A tryptophan sits in a loop at this binding site on a PAS domain-containing protein from Rhodospirillales, alongside hydrophobic strand residues and several acidic side chains. The binder set against it was a helical miniprotein of 63 residues. All structures and outcomes here were model predictions, so experiments might show something different.

Target sequence: MNESHFTDPSLWDGEVLYLPRPTGRSQMIATVHAYWHGRRGGKKFPTRGDIDPLALGPALLPYLSLVTIERDPFRVQYRLVGTEVARFYGAEMRGRWVDQMNDIWPHQDIVDTHETYRRIVESGAPQFGLSLIEWQERPDHIFEFARFPIAEDGTTITHCLGLDDFTMIEPARGCAV

Starting binder: MTREELAEIVPFLLRRLFADLREYRRERGVRSEAGKRRAHAAFRRTREGRFLVLLIGLLQRLI

In silico complex, binder last:
């Protein structure tokens, strides 16, 4: 039996630690995952019409995001950004493109990148991970996130529903090396 | 993920940390022990260094 799920060096890209499954410590992620899974039914992906972020309720809405994904060229645009997502990233993100976030927040290294979205398009599966958010007035925070693909036509991924759980992971004390 | 699966992340991250520290020293021509300590402290102030160290610490507390 392979004892390690972490032999693939691509699970760490310097910005994100990708996980094969959620840690299990975020009830918010579990709720969105079950919602997404239920809305897709037997299809490979839910359509945009299957997904109503408002139906997830006021407790989750602040941590949700919804993006559109374009190809040729590959670009990602924020369509819905929960208030906590905007607060932790420190930017007005709705309507902005992922590749333009450095223009809004040039001193932040926490801006979302195309890499997470390229990976989800390639895998065609829900994505889970741990990432670092730098917040200028507070210590660095590690948080858990999940991303869920959505295909308007049922086959080609056109949207991604995201949940950033900033409540589950406190700033950790570093380990001595 | 199970507790055992989460525990597997720590040695993976430690291997990444040590590899990145070696590369950081190599790129800068660091040879002395005092230079190594300064390079390690400098690496730990970079975003990647902070992230790896914080991740390892967090996971050790969660397990």
């Amino acid at each position: 039996m392979n004892e390690s799920h972490f032999t693939d060096p691509s699970l760490w890209d310097g910005e994100v630690l990708y996980l094969p499954r959620p840690t299990g410590r975020s009830q918010m992620i579990a709720t969105v995952h079950a919602y997404w899974h239920g809305r897709r039914g037997g299809k490979k992906f839910p359509t945009r019409g299957d997904i109503d972020p408002l139906a997830l309720g006021p407790a989750l809405l602040p941590y949700l995001s919804l993006v559109t994904i374009e190809r040729d060229p590959f670009r990602v645009q924020y369509r819905l950004v929960g208030t906590e997502v905007a607060r932790f990233y420190g930017a007005e993100m709705r309507g902005r493109w992922v590749d333009q976030m450095n223009d809004i927040w040039p001193h932040q290294d926490i801006v979302d990148t195309h890499e997470t979205y390229r990976r989800i398009v390639e895998s065609g599966a829900p994505q889970f991970g741990l990432s670092l958010i730098e917040w200028q007035e507070r210590p660095d925070h590690i948080f858990e996130f999940a991303r869920f693909p959505i295909a308007e036509d049922g086959t080609t991924i056109t949207h991604c529903l995201g949940l950033d759980d900033f409540t589950m992971i406190e700033p950790a004390r570093g380990c001595a090396v | 993920m199970t507790r055992e699966e989460l525990a597997e992340i720590v040695p993976f991250l430690l291997r990444r940390l040590f590899a990145d520290l070696r590369e950081y020293r190599r790129e800068r021509g660091v040879r002395s022990e005092a230079g190594k300590r300064r390079a390690h402290a400098a690496f730990r102030r970079t975003r990647e260094g902070r992230f790896l160290v914080l991740l390892i610490g967090l996971l050790q507390r969660l397990i």

That tryptophan, target W12, initially touched binder F12 and R16 in helix 1 and E48, F51 and L52 in helix 3. Helix 3 also covered target strand residues L17, L130, L132 and I142. Each step made substitutions in the best binder so far, called the parent.

## Step 1: positions 51 and 55

With F51→R and L55→M in helix 3, computed binding went up, and both were kept. Like the phenylalanine, R51 lay against target W12 and L132, but it added salt bridges to E15, D109 and E134 and a hydrogen bond to the G14 backbone. M55 retained the leucine's strand contacts and reached target W12. Arginine plausibly suited this partly greasy, partly acidic spot, though neither substitution was tested alone.

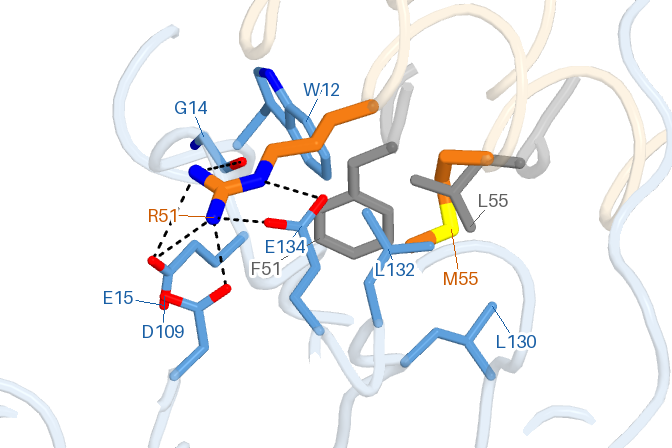
F51→R and L55→M, with old side chains in gray, new ones in orange, and target residues including W12, E15, D109 and E134 in blue. Dashes in these pictures mark polar contacts in a single prediction; some don't hold up in repeat predictions, and the text doesn't count them.

## Step 2: positions 8 and 12

E8→A and F12→A in helix 1 scored about level with the parent, which stayed. E8 had only grazed the target, whereas F12 had rested against target F6, D8, P9, L11 and W12. A12 reached just T7. The contacts did not explain why losing the ring cost so little.

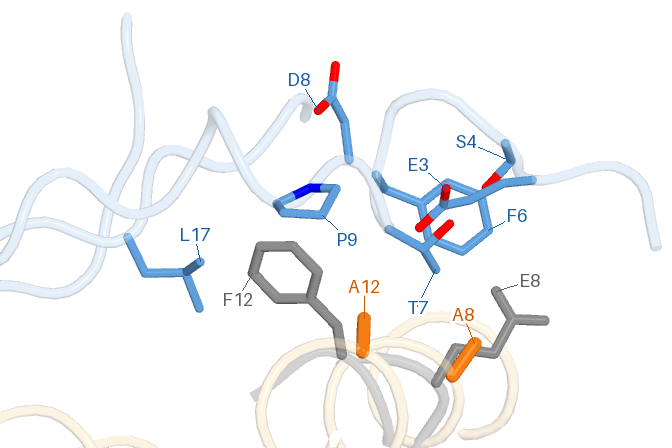
F12→A and E8→A near target S4, F6, T7, D8 and P9.

## Step 3: position 50

R50→A in helix 3 scored far below the parent and was dropped. The arginine had formed a salt bridge with target E134 and leaned on P139, and without it the binder could not be placed reliably. A long, positive side chain probably mattered beside this acidic patch.

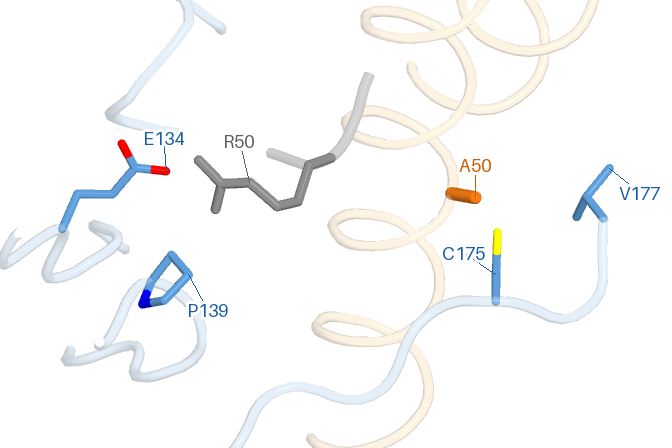
R50→A, overlaid on the parent's pose, with target E134, P139, C175 and V177.

## Step 4: position 53

V53→H in helix 3 left computed binding essentially unchanged and was not kept. The valine had touched target G174, while the histidine met C175 and made a backbone-to-backbone hydrogen bond with it. Small losses elsewhere may have offset that gain.

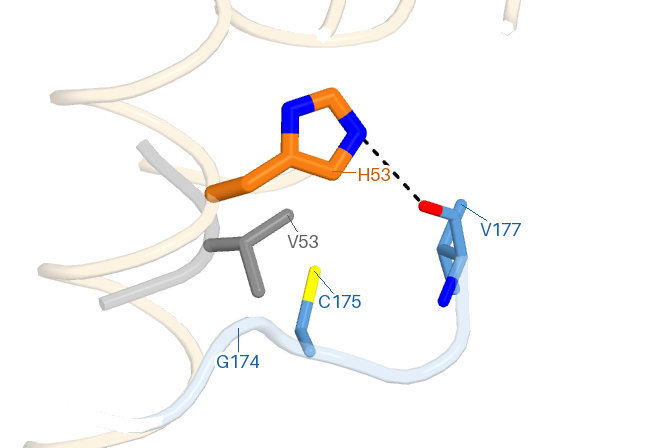
V53→H beside target G174, C175 and V177.

## Step 5: position 58

L58→Y in helix 3 was superior by the score and gave the new parent. Leucine had reached only target I142, but tyrosine also covered L130 and E170. A larger ring with a polar tip seemed to suit this boundary between hydrophobic strands and a charged loop. Binder V53 and R61 also gained hydrogen bonds to the target backbone.

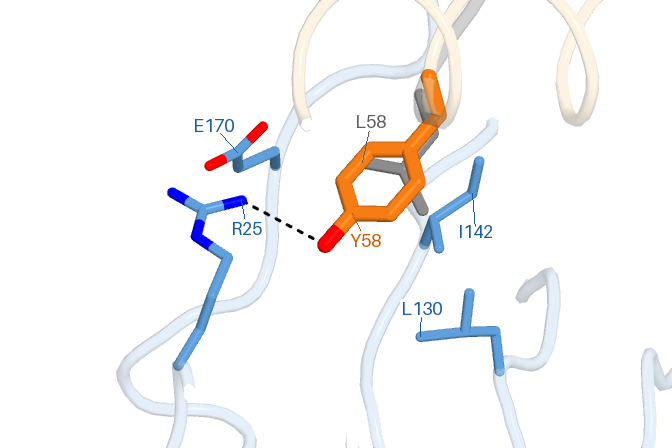
L58→Y with target R25, L130, I142 and E170.

## Step 6: positions 17 and 59

L17→F in helix 1 and L59→V in helix 3 scored above the parent and were carried forward. Binder L17 had lacked a steady partner, whereas the bulkier F17 reached target V177. Position 59 only brushed target L17 and L130 with either residue. Elsewhere, binder R61 gained a salt bridge to target E170, so the benefit could have been partly indirect.

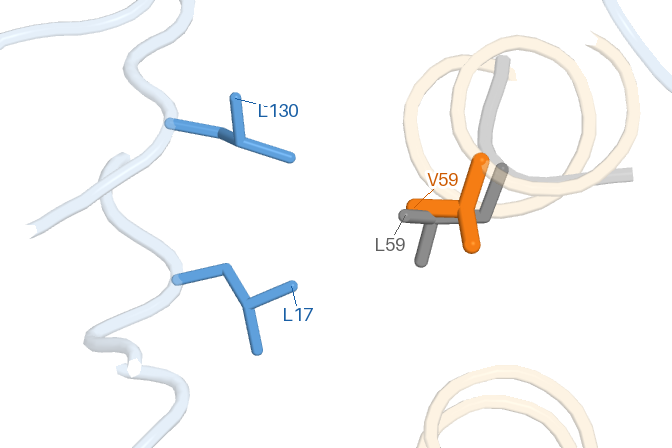
L59→V near target L17 and L130.

## Step 7: positions 44 and 51

Computed binding held about steady with R44→N in helix 2 and R51→Y, so the parent remained. N44 kept a hydrogen bond to the backbone of target V177 but lost the one to C175. Y51 still lay against target W12 and L132, with a hydrogen bond to E134 replacing the salt bridge. These polar replacements apparently preserved enough of the arginines' roles.

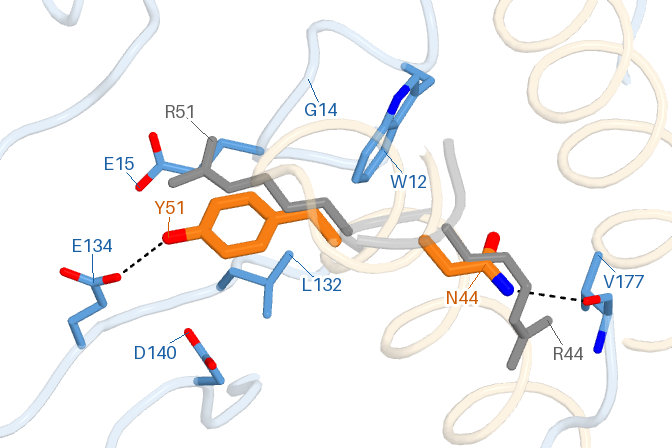
R51→Y and R44→N with target W12, L132, E134 and V177.

## Step 8: positions 44 and 62

R44→I with L62→P, near the end of helix 3, was inferior by the score and was discarded. Isoleucine could not reproduce the arginine's hydrogen bonds to the backbone of target C175 and V177. L62 had touched target T23 and R25 and bonded to R25 through its backbone, while proline, a poor helix former, hardly reached R25. Either loss could have been responsible.

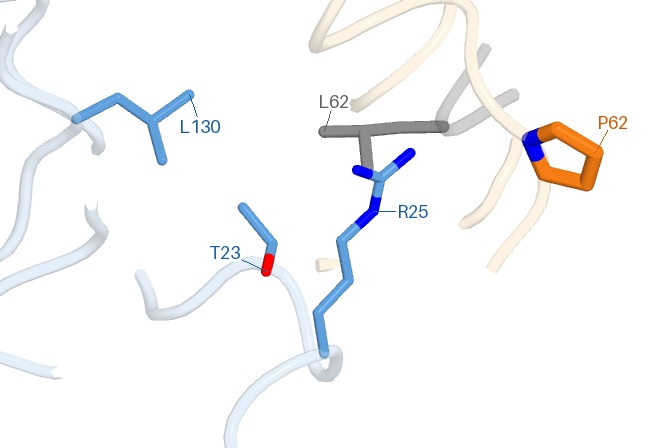
L62→P near target T23, R25 and L130.

## Step 9: positions 15 and 51

R15→E in helix 1 and R51→K roughly tied with the parent and were not adopted. Binder E15 lost the arginine's hydrogen bond to the backbone of target F6. K51 stayed against target W12 and L132 and paired with E15 and D109 instead of E134. Lysine offered a similar greasy stem and positive tip, which may explain the tolerance.

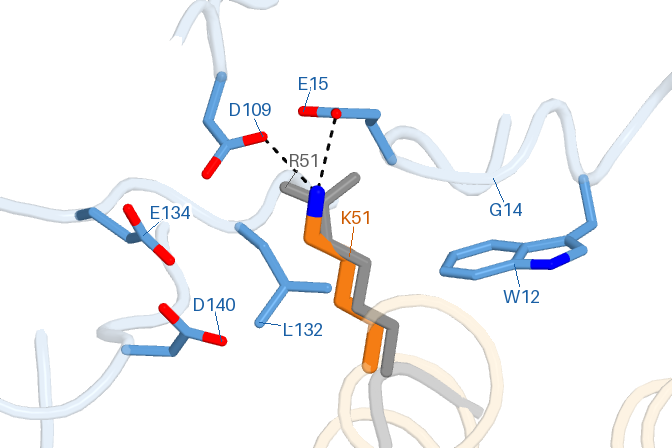
R51→K among target W12, E15, D109, L132 and E134.

## Step 10: positions 16 and 54

After R16→L in helix 1 and L54→A in helix 3, computed binding went up, and this variant became the parent. R16 had hydrogen bonded to the backbone of target P9 and W12, and L16 made nonpolar contact with those residues instead. A54 kept target D140 but gave up L132 and A172. Hydrophobic cover for the tryptophan or relief of crowding at 54 might have helped, but the two were not separated.

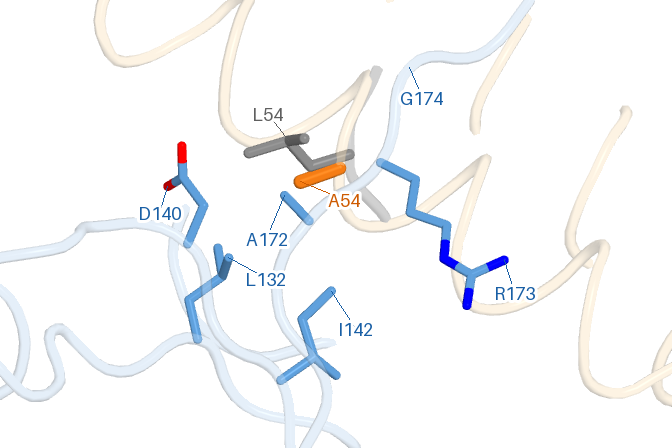
L54→A with target L132, D140, I142 and A172.

## Step 11: positions 5 and 51

E5→N in helix 1 together with R51→Y scored far below the parent, and neither was kept. Binder E5 had formed a salt bridge with target R21, and R51 another with target D109. Both replacements were neutral, and no dependable binding arrangement emerged. Tyrosine had been tolerated in step 7, which cast suspicion on N5, although the parent had changed since then.

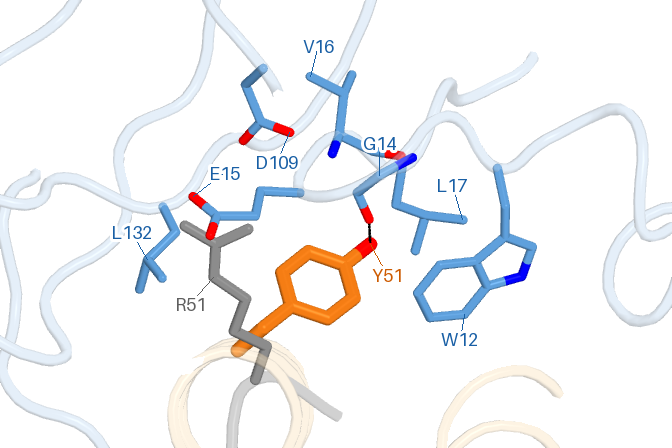
R51→Y with target W12, G14, E15, D109 and L132.

## Step 12: positions 5 and 62

Computed binding went down sharply with E5→Y and L62→E, leaving the parent in place. Y5 traded the salt bridge to target R21 for contacts with F6, P20, R21 and T23 and a bond to the R21 backbone. Binder M1 lost its hold on target F6, L19 and P20, perhaps displaced by the ring. E62 only skimmed target R25 despite their opposite charges, so both ends of the binder were disturbed.

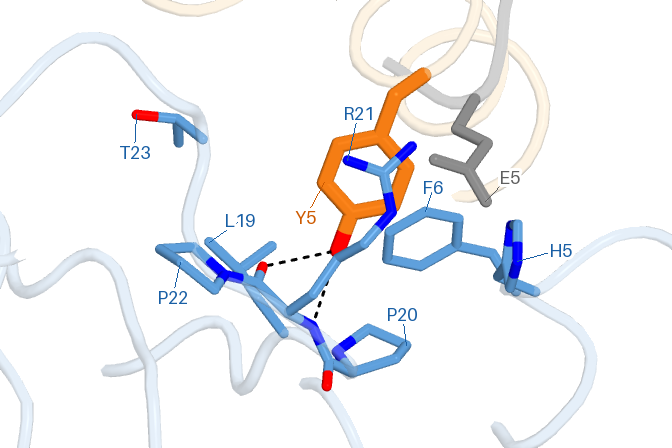
E5→Y near target F6, L19, P20, R21 and T23.

## Step 13: positions 12 and 51

The pair F12→L and R51→L was far inferior by the score and was set aside. F12 had spanned target F6, D8, P9, L11 and L17, and R51 had bonded to target G14 and D109. The variant had no trustworthy placement. Since alanine at 12 had been tolerated in an earlier parent, a wholly nonpolar residue at 51 was the likelier, though unproven, cause.

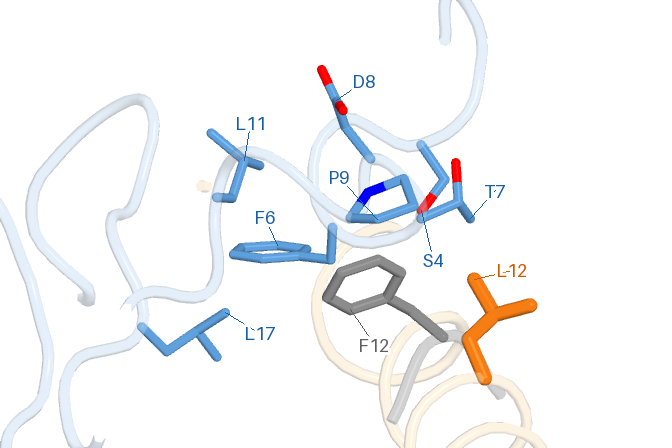
F12→L beside target F6, D8, P9, L11 and L17.

## Step 14: position 52

L52→W in helix 3 sent computed binding far down and was rejected. Both side chains touched target W12, so the larger ring found no new partner, while binder R50 lost its salt bridge to target D140. The extra bulk may have shifted the way the helix sat.

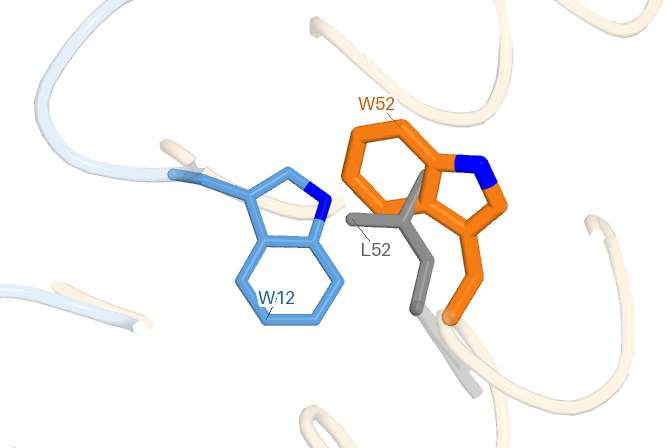
L52→W next to target W12.

## Step 15: positions 44 and 58

R44→L and Y58→L scored below the parent, which was retained. L44 lost the hydrogen bonds to the backbone of target C175 and V177, and L58 kept target I142 but no longer reached L130 or E170. This agreed with steps 5 and 8, without showing each substitution's share.

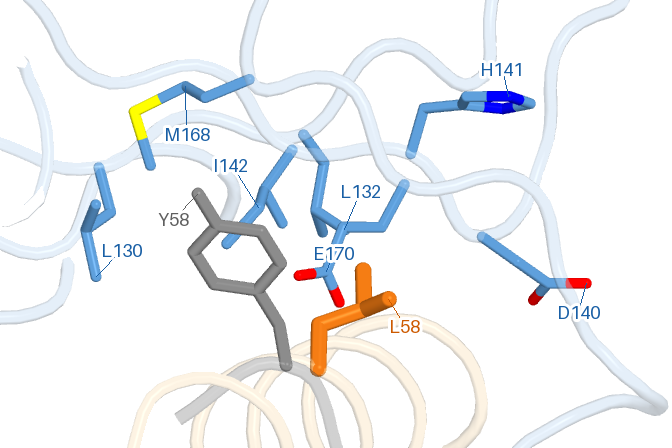
Y58→L with target L130, I142 and E170.

## Step 16: positions 15 and 50

With R15→I and R50→H, computed binding went down, and both were dropped. I15 lost the bond to the backbone of target F6. H50 made a hydrogen bond to target D140 in place of the salt bridge and no longer touched P139. Given steps 3 and 9, the shorter, mostly neutral histidine was the more probable cause.

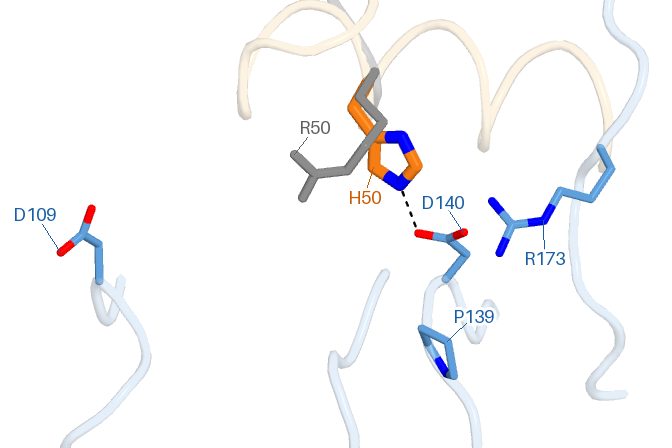
R50→H near target D109, P139, D140 and R173.

## Step 17: position 8

E8→F was inferior by the score and was not carried forward. Glutamate had hydrogen bonded to target S4, whereas phenylalanine touched the target's M1 instead. Alanine had been tolerated in step 2, before that bond appeared, so the cost may have come from losing the bond or from placing a large ring beside a polar loop.

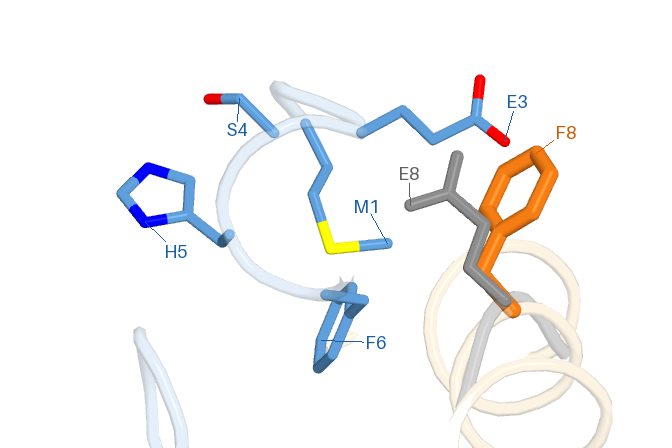
E8→F beside target M1, E3, S4, H5 and F6.

## Step 18: position 57

G57→Y in helix 3 scored about the same as the parent and did not replace it. Glycine had scarcely met target C175, and tyrosine reached R173. That gain may have been cancelled as binder E8 and R44 lost hydrogen bonds to target S4 and V177, respectively.

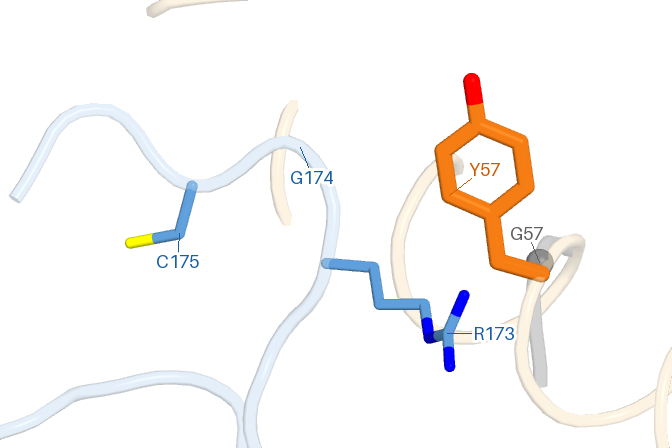
G57→Y with target R173, G174 and C175.

## Step 19: positions 5 and 55

E5→D and M55→F scored far below the parent and were discarded. D5 kept the salt bridge to target R21, and F55 kept the methionine's partners while adding target S131 and L132. The contacts did not account for the drop, although strain from a shorter acid or a rigid ring was possible.

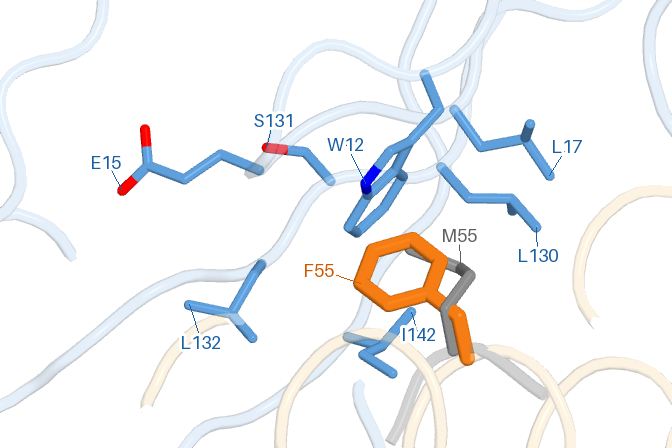
M55→F among target W12, L17, L130, S131, L132 and I142.

## The resulting design and what the target favored

The best design overall came from step 10 and scored far above the start. It carried R16→L, L17→F, F51→R, L54→A, L55→M, L58→Y and L59→V.

Final binder: MTREELAEIVPFLLRLFFADLREYRRERGVRSEAGKRRAHAAFRRTREGRRLVAMIGYVQRLI

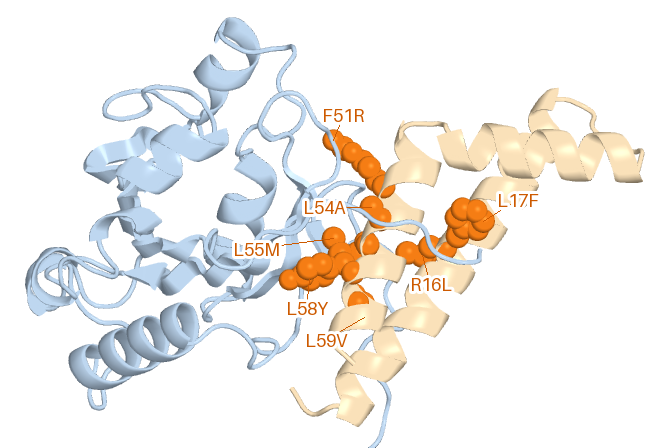
The whole final complex, with the target in pale blue, the binder in pale orange, and side chains that differ from the start as orange spheres.

The predictions favored moderately sized hydrophobic side chains around target W12, supplied by binder L16, L52 and M55, with positive charge facing the nearby acids. The clearest evidence from single substitutions supported arginine at 50 near target E134 and D140, leucine over tryptophan at 52, and tyrosine over leucine at 58, across target L130, I142 and E170.

Paired substitutions suggested, less firmly, that binder position 51 needed a nonpolar body with a charged or polar tip. Arginine served, lysine was tolerated, and tyrosine gave mixed results. They also favored keeping binder E5 opposite target R21, a hydrogen bond donor at 44 for the target's C-terminal backbone, and binder L62 against target T23 and R25. Positions 12, 15, 53 and 57 each accepted a change in at least one variant.

By these predictions, the things to avoid were removing the charge at 50, placing large rings at 8 or 52 and possibly at 5 or 55, and probably making 44 or 51 purely hydrophobic. Touching more of the target did not by itself raise computed binding.